Scientist: A tyrosine, offering both a ring to lean on and a hydroxyl to bond with, marks the site on our target, a winged helix-turn-helix transcriptional regulator from Enterobacterales. The binder is a 63-residue minibinder.

The target sequence, possibly just one domain, is MKAGERTFMEPYQNCSARLEQAEASAQNMFSRITSKWAVQVLIALKEENLRFSQLKKNLHTVTDRMLIKTLHELEADGFICRKVSEVDCKKILYSLSPEGHELAALLQPLTAWLRGYALSALNAVDEKLSIPAKVE

The starting binder is EFELSEEEEDMAADFMLFFLLKNGESESFFGSEDFRKEMEDFFSEFYGEEYVYILRELFRRFS

Predicted complex (target, then binder):
């Protein structure tokens, strides 16, 4: 085992390329984790481990296609895991990884803040215009 | 409401996700006929041909 003897002078190019690669990876990951369905999946799984069909019910209006895409991306990024149900060994439960728990804990207050901000913006628009009645 | 039961939806979705993970990510898995056919063949081998309709129904929902 060659531990401890592998740290040598790294080329400038390796350091710069590594930082650029990490930054690009973080930007791509940010885009995936802030998508509508990704946020909702992460928050839902913060509360409970769930089957696919249970997630679908929890996330009103999500299509099967979008949910599968979202779960795949989150799993590939390392934020969710699969567990075999202790109650029914034929069932797979989706759960947050430790990193997924950390991410969900960050996203939940952010989304709550954004909802409040959006509500304030909508109220300001209503004050500027006649308050439209809800159709039907 | 649904043509598939919750158990059938879970079965097909869990398999799709397993297949995607094992064969690497694919941006085209939603539209690739060859990828879908390969998944159906593997599903048939794993669960049996009589269950393939479950996977096909889930794919139909992707259109």
């Amino acid at each position: 085992m060659k531990a401890g003897e592998r740290t040598f002078m790294e080329p400038y190019q390796n350091c710069s390329a590594r930082l650029e690669q990490a930054e690009a990876s973080a930007q791509n990951m940010f885009s995936r984790i802030t998508s509508k369905w990704a946020v909702q999946v992460l928050i839902a799984l913060k509360e409970e481990n769930l089957r696919f069909s249970q997630l679908k019910k929890n996330l009103h209006t999500v299509t099967d296609r979008m949910l599968i895409k979202t779960l795949h991306e989150l799993e590939a990024d390392g934020f969710i895991c699969r567990k075999v149900s202790e109650v029914d060994c034929k069932k797979i439960l989706y759960s947050l990884s430790p990193e997924g728990h950390e991410l969900a804990a960050l996203l939940q207050p952010l989304t709550a803040w954004l909802r409040g901000y959006a509500l304030s913006a909508l109220n300001a628009v209503d004050e500027k215009l006649s308050i439209p009645a809800k159709v039907e | 409401e649904f043509e598939l039961s919750e158990e059938e939806e879970d079965m097909a979705a869990d398999f799709m996700l397993f297949f995607l993970l094992k064969n690497g990510e694919s941006e085209s898995f939603f539209g690739s006929e060859d990828f879908r056919k390969e998944m159906e063949d593997f599903f048939s081998e794993f669960y049996g041909e009589e269950y393939v309709y479950i996977l096909r129904e889930l794919f139909r929902r992707f259109s």

Colleague: That is the target's Tyr94, in a site that mixes hydrophobic side chains with many lysines and arginines. All structures and binding effects here are computed, not measured. Each variant changes the best binder so far, which we call the reference.

Scientist: After Asp14→Glu and Leu17→Thr, does the binder bind more or less avidly?

Colleague: Less avidly, the predictions say. Both sit in the binder's first helix. Glu14 gains a salt bridge to the target's Arg51 but gives up Asp14's hydrogen bond to Tyr94. Thr17 bonds to Tyr94 instead, yet loses the leucine's contact with the target's Leu71 and His72. Perhaps the new polar bonds cannot repay the lost packing.

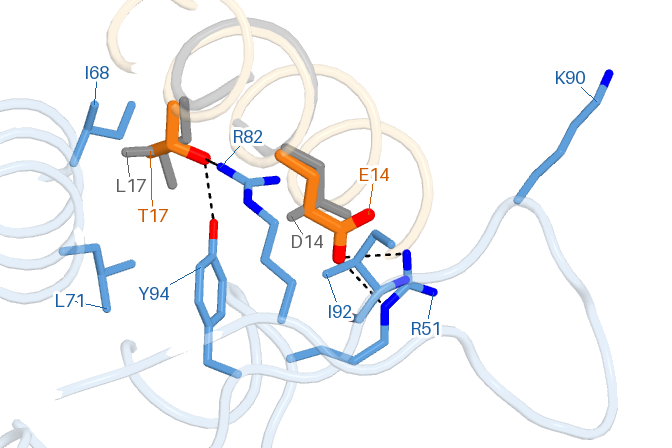
Asp14→Glu and Leu17→Thr near the target's Arg51, Arg82 and Tyr94, with old side chains gray, new ones orange and target residues blue. Dashes in these pictures mark polar contacts in a single prediction; the discussion ignores those that don't recur across predictions.

Scientist: What is the expected affinity change with Asp10→Tyr, Asp14→Phe and Leu17→Lys?

Colleague: A large decrease, with no reliable placement of the binder. In the reference, Asp10 forms a salt bridge with the target's Arg51 and hydrogen-bonds to both the backbone and side chain of Ser53. Bulky rings replace the aspartates, and a charge replaces a well-packed leucine; any of these could be responsible.

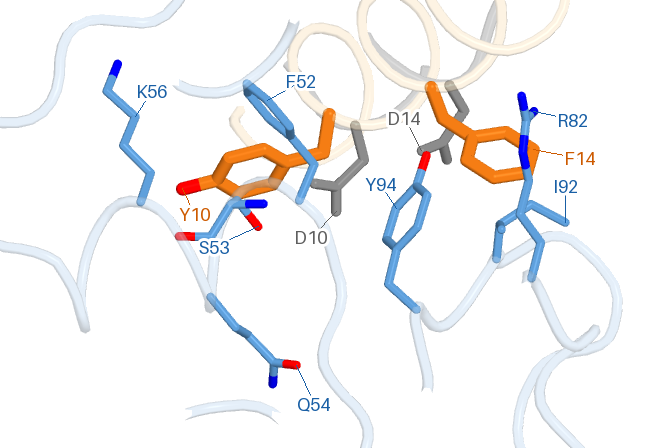
Asp10→Tyr and Asp14→Phe, laid onto the reference's pose, near the target's Ser53, Arg82 and Tyr94.

Scientist: Would Phe2→Trp, Asp10→Ala and Phe29→Leu likely compromise the binder's hold?

Colleague: Yes, severely, and the modelled arrangement becomes uncertain. Phe2, in a loop, has no lasting contact, while Phe29, in the second helix, rests against the target's Ile68. Alanine cannot make Asp10's polar bonds, so I suspect that change, though it is not isolated.

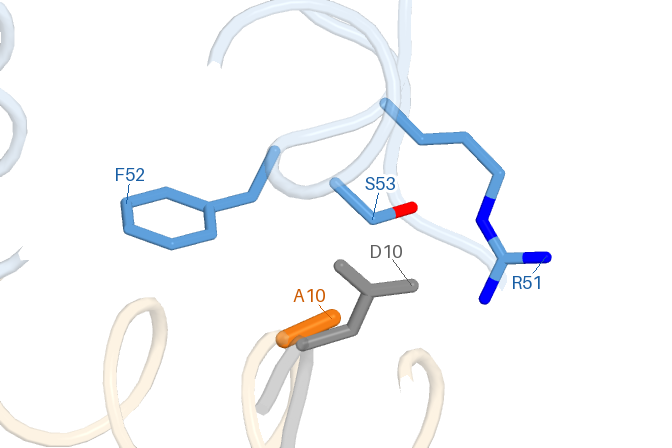
Asp10→Ala beside the target's Arg51, Phe52 and Ser53.

Scientist: What happens to binding if we go with Glu9→Thr and Met16→Arg?

Colleague: It is predicted to get much weaker, with no dependable pose. In the first helix, threonine cannot replace Glu9's salt bridge to the target's Lys56. Met16 only grazes the target's Ile68, and arginine there may bring an unwelcome charge toward a hydrophobic surface.

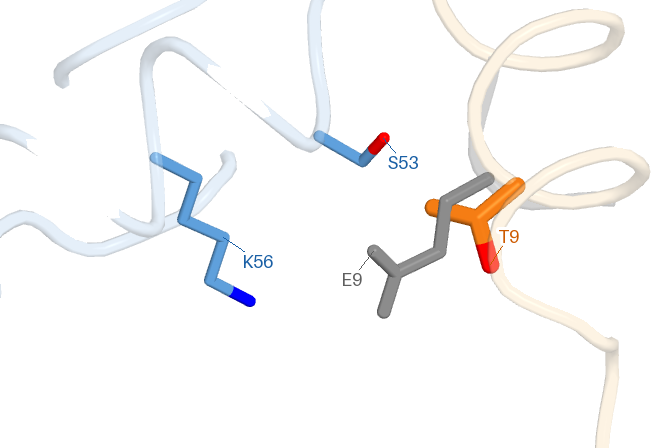
Glu9→Thr near the target's Ser53 and Lys56.

Scientist: Good or bad for binding: Phe18→Tyr, Glu25→Ala and Phe62→Leu?

Colleague: Good, by prediction, so this becomes the reference. Tyr18 skims the target's Arg82 as phenylalanine did. Ala25, in a loop, gains a backbone-mediated hydrogen bond with the target's His72. In the fourth helix, Leu62 keeps the contacts with the target's Asp64, Arg65 and Ile68 and adds a similar bond with Arg65. Smaller side chains may let the backbone settle better, but no single change can take the credit.

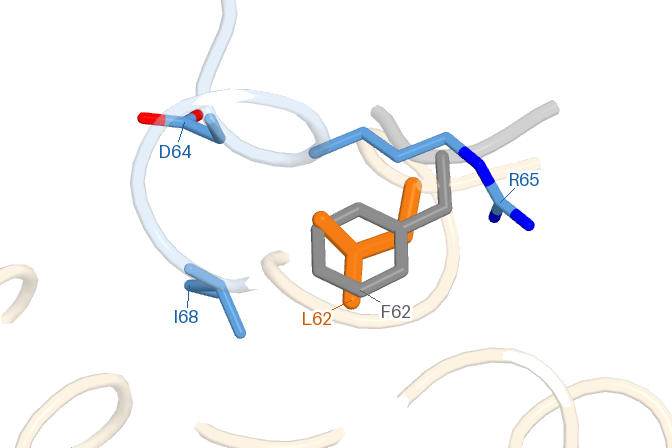
Phe62→Leu beside the target's Asp64, Arg65 and Ile68.

Scientist: What happens when the binder carries Glu7→Arg, Ala13→Gln and Leu62→Glu?

Colleague: Predicted binding deteriorates sharply, and the binder's position is unresolved. Glu7 has no steady partner in this reference, but arginine adds positive charge near a basic site. Glutamine may crowd the spot where Ala13 meets the target's Phe52, and Glu62 could be repelled by the target's Asp64.

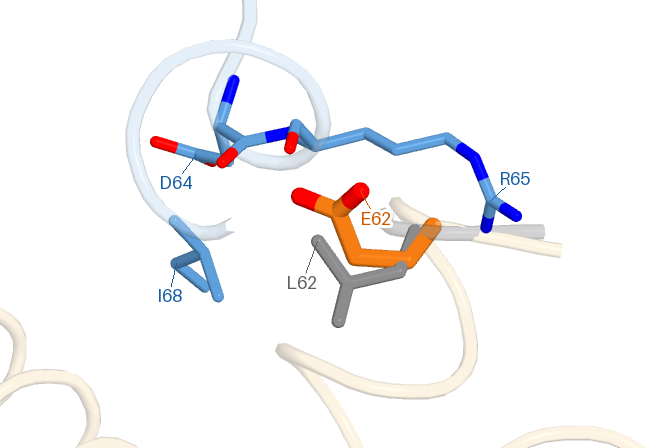
Leu62→Glu, laid onto the reference's pose, near the target's Asp64, Arg65 and Ile68.

Scientist: After Ala13→Phe and Tyr18→Glu, is binding more or less avid?

Colleague: Far less avid in the model, despite new contacts. Phe13 reaches beyond the target's Phe52 to Asp64 and Ile68, and Glu18 forms a salt bridge with its Arg82. Meanwhile, the binder's Asp14 stops nestling against the target's Tyr94, and its Leu58 leaves Asp64. The ring might wedge the surfaces apart, but the contacts do not settle the cause.

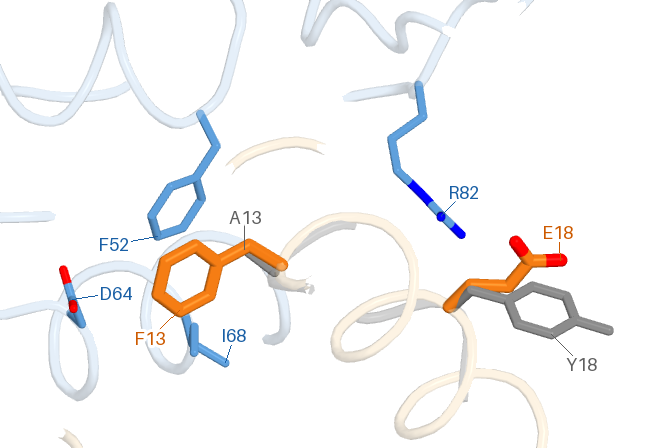
Ala13→Phe and Tyr18→Glu with the target's Phe52, Asp64, Ile68 and Arg82.

Scientist: What affinity change is expected from Glu6→Asp and Glu7→Ser?

Colleague: A large decrease. Yet Asp6, early in the first helix, keeps the salt bridge to the target's Lys57 and the contact with Ser53, and position 7 has no steady partner before or after. The binder's Asp14 loses its packing against the target's Tyr94, but the contacts hardly explain so large a drop.

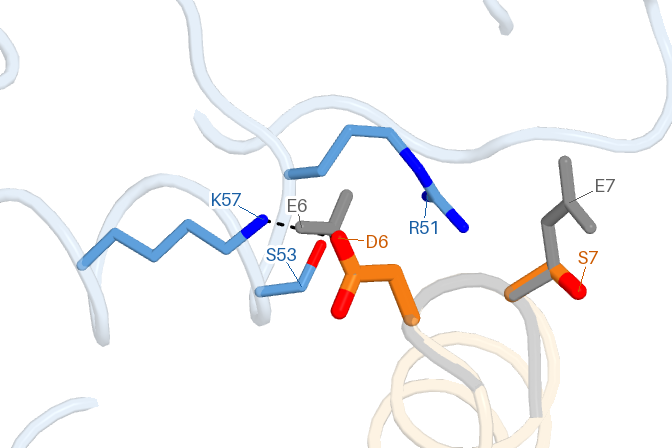
Glu6→Asp and Glu7→Ser near the target's Arg51, Ser53 and Lys57.

Scientist: Would Glu6→Asn, Ala13→Ile and Leu62→Trp likely compromise the hold?

Colleague: Yes, greatly, according to the prediction, which offers no trustworthy pose. Neutral asparagine cannot form a salt bridge with the target's Lys57. Isoleucine and tryptophan add bulk where Ala13 and Leu62 already touch the target, so crowding is also plausible.

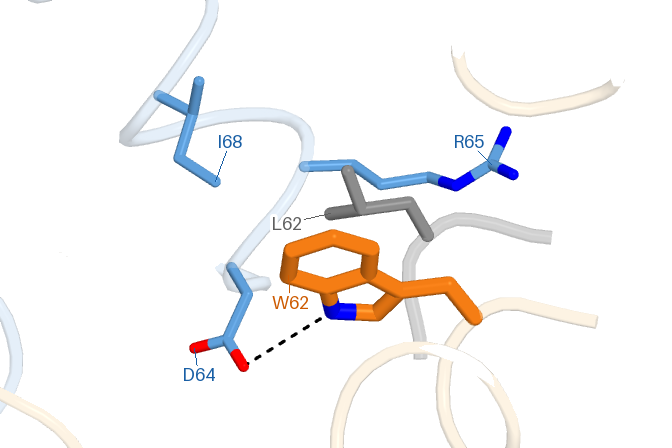
Leu62→Trp beside the target's Asp64, Arg65 and Ile68.

Scientist: What if we go with Glu27→Lys and Arg61→Gln?

Colleague: Predicted binding gets weaker. In the second helix, Glu27 lies against the target's Lys69, whereas Lys27 makes no lasting contact, perhaps through repulsion. In the fourth, Gln61 removes a positive charge near the target's Lys56 but sacrifices the salt bridge to Asp64. Fresh contacts elsewhere, including the binder's Met16 with the target's Ile68, apparently do not compensate.

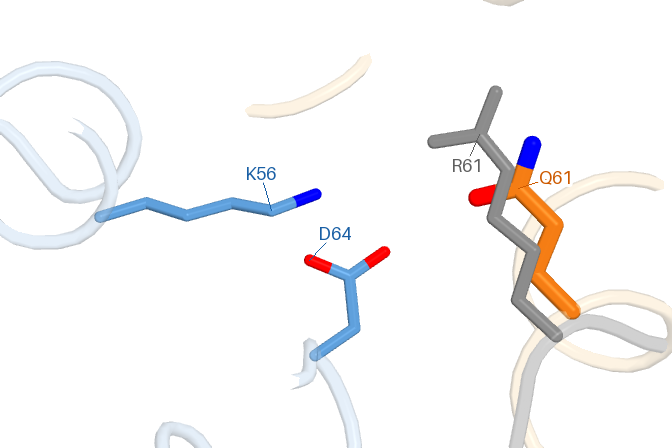
Arg61→Gln near the target's Lys56 and Asp64.

Scientist: Good or bad for binding: Glu6→Asn and Glu27→Gln?

Colleague: Very bad, as computed, and the binder cannot be placed with confidence. Both changes swap an acid for a neutral amide, opposite the target's Lys57 and Lys69 respectively. Amides can still hydrogen-bond, so the missing charge may be what matters.

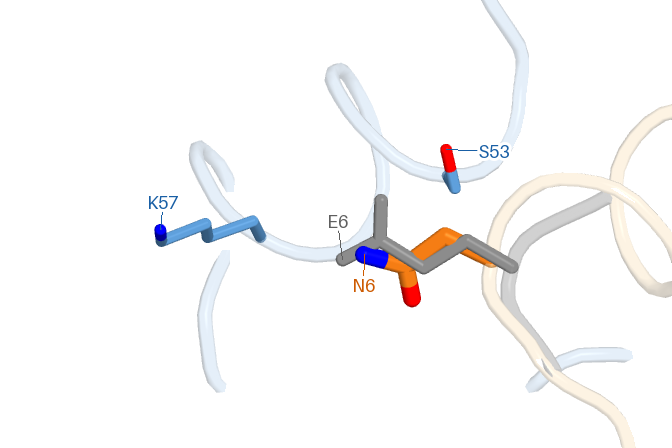
Glu6→Asn near the target's Ser53 and Lys57.

Scientist: What happens when the binder carries Gly31→Asp and Asp41→Ala?

Colleague: Predicted binding improves, and this is the new reference. Gly31, in the second helix, had no steady contact; Asp31 forms a salt bridge with the target's Arg65, and the binder's Glu27 now does too. Position 41, in the third helix, has no lasting target contact either way. The acids around Arg65 are the likelier explanation, though Ala41 could help by stabilizing its helix.

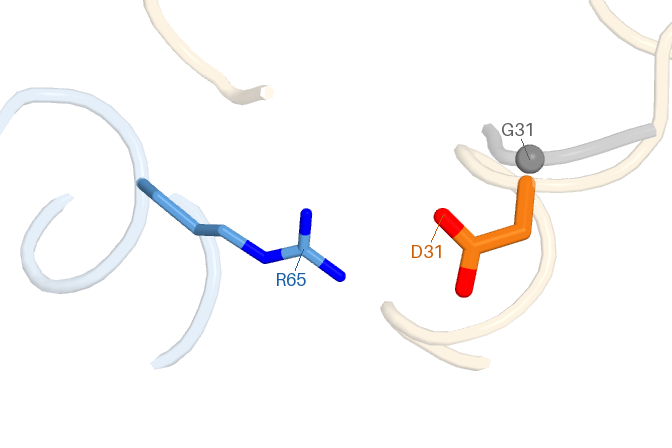
Gly31→Asp beside the target's Arg65.

Scientist: After Ser28→Glu and Tyr51→Ala, does it bind more or less avidly?

Colleague: Apparently neither; modelled binding looks unchanged, so the reference stays. Glu28 only brushes the target's Arg65, which already has acidic partners. The binder's position 51, in the fourth helix, makes no steady target contact with either side chain.

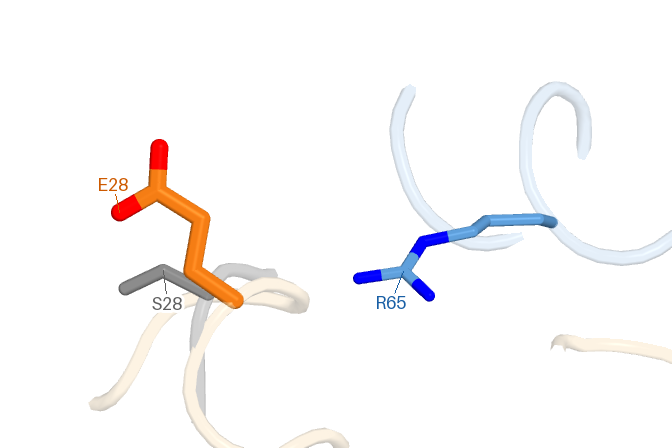
Ser28→Glu near the target's Arg65.

Scientist: What is the expected affinity change with Glu6→Asp, Glu9→Leu and Ser28→Glu?

Colleague: A large decrease, with no settled pose. In this reference, Glu6 pairs with the target's Arg51 and Lys57, and aspartate has less reach. Leucine removes Glu9's salt bridge to the target's Lys56. Glu28 was just tolerated, so suspicion falls on the first helix, where replacing Glu9 has accompanied a steep drop before.

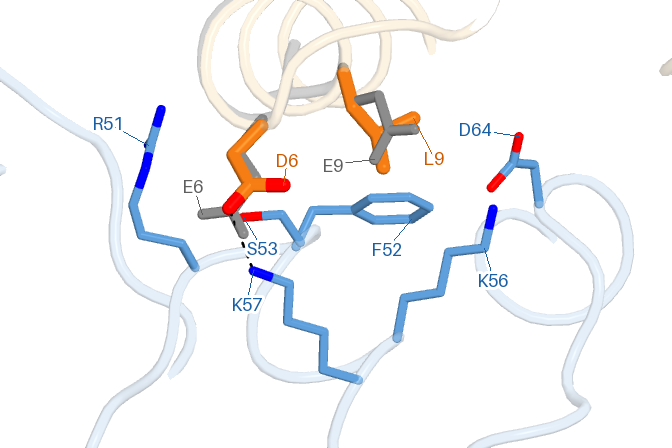
Glu6→Asp and Glu9→Leu near the target's Arg51, Lys56 and Lys57.

Scientist: Would Glu27→Asp and Leu58→Met likely compromise the hold?

Colleague: Unlikely; the predicted hold stays about the same, and so the reference stands. Asp27 keeps the salt bridge to the target's Arg65 and the contact with Lys69, suggesting that charge matters more than length there. In the fourth helix, Met58 still touches the target's Asp64 but loses Ile68, which the binder's Ala13 now contacts.

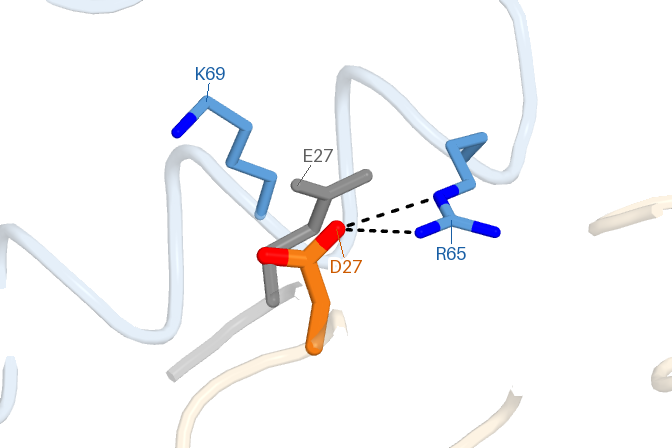
Glu27→Asp beside the target's Arg65 and Lys69.

Scientist: What happens if we go with Glu6→Asp, Leu21→Ala and Leu58→Met?

Colleague: Nothing really; predicted binding is roughly unchanged. Asp6 keeps the target's Lys57 but loses Arg51. Ala21, in the first helix, gives up the leucine's contact with the target's Glu75 and Ala76, and Met58 again loses Ile68. The binder's Asp14 also loses its packing against Tyr94, and backbone-mediated bonds with the target's Arg82 disappear. The contacts do not explain this tolerance, but it suggests that Asp6 alone does not account for the earlier drops.

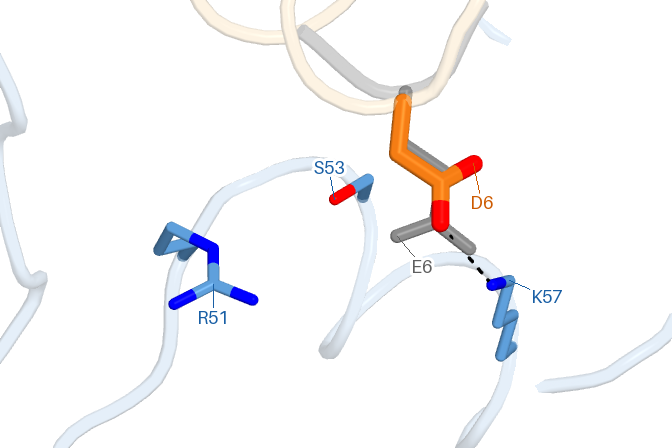
Glu6→Asp near the target's Arg51, Ser53 and Lys57.

Scientist: Which design is best overall?

Colleague: The reference carrying Phe18→Tyr, Glu25→Ala, Gly31→Asp, Asp41→Ala and Phe62→Leu. It is predicted to bind far better than the start, with a confidently modelled interface.

Its sequence is EFELSEEEEDMAADFMLYFLLKNGASESFFDSEDFRKEMEAFFSEFYGEEYVYILRELFRRLS

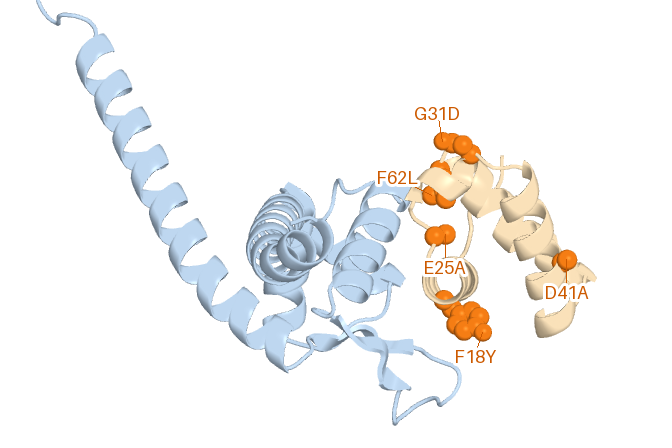
The whole final complex, with the target pale blue, the binder pale orange and side chains that differ from the start as orange spheres.

Scientist: So what does this target want from a binder?

Colleague: The predictions favor acids facing its basic residues. On the binder's first helix, that means an acid at 6 for Lys57, Glu9 for Lys56 and Asp10 for Arg51 and Ser53, with Glu7, which reaches the target's Lys91 in the final model. On the second helix, an acid at 27 and Asp31 meet the target's Arg65.

They also favor a small residue at binder position 13 against Phe52, Asp14 bonding to Tyr94, and Leu17 among the target's Ile68, Leu71, His72 and Tyr94. The binder's Arg61 suits the target's Asp64, and its Leu62 fits beside Arg65 and Ile68. Binder positions 21, 28, 51 and 58 look more forgiving.

Since changes always come in groups, each preference is an inference. Still, the predictions argue against neutralizing or reversing those acids, enlarging Ala13, making Leu17 polar, or putting an acid or tryptophan at 62.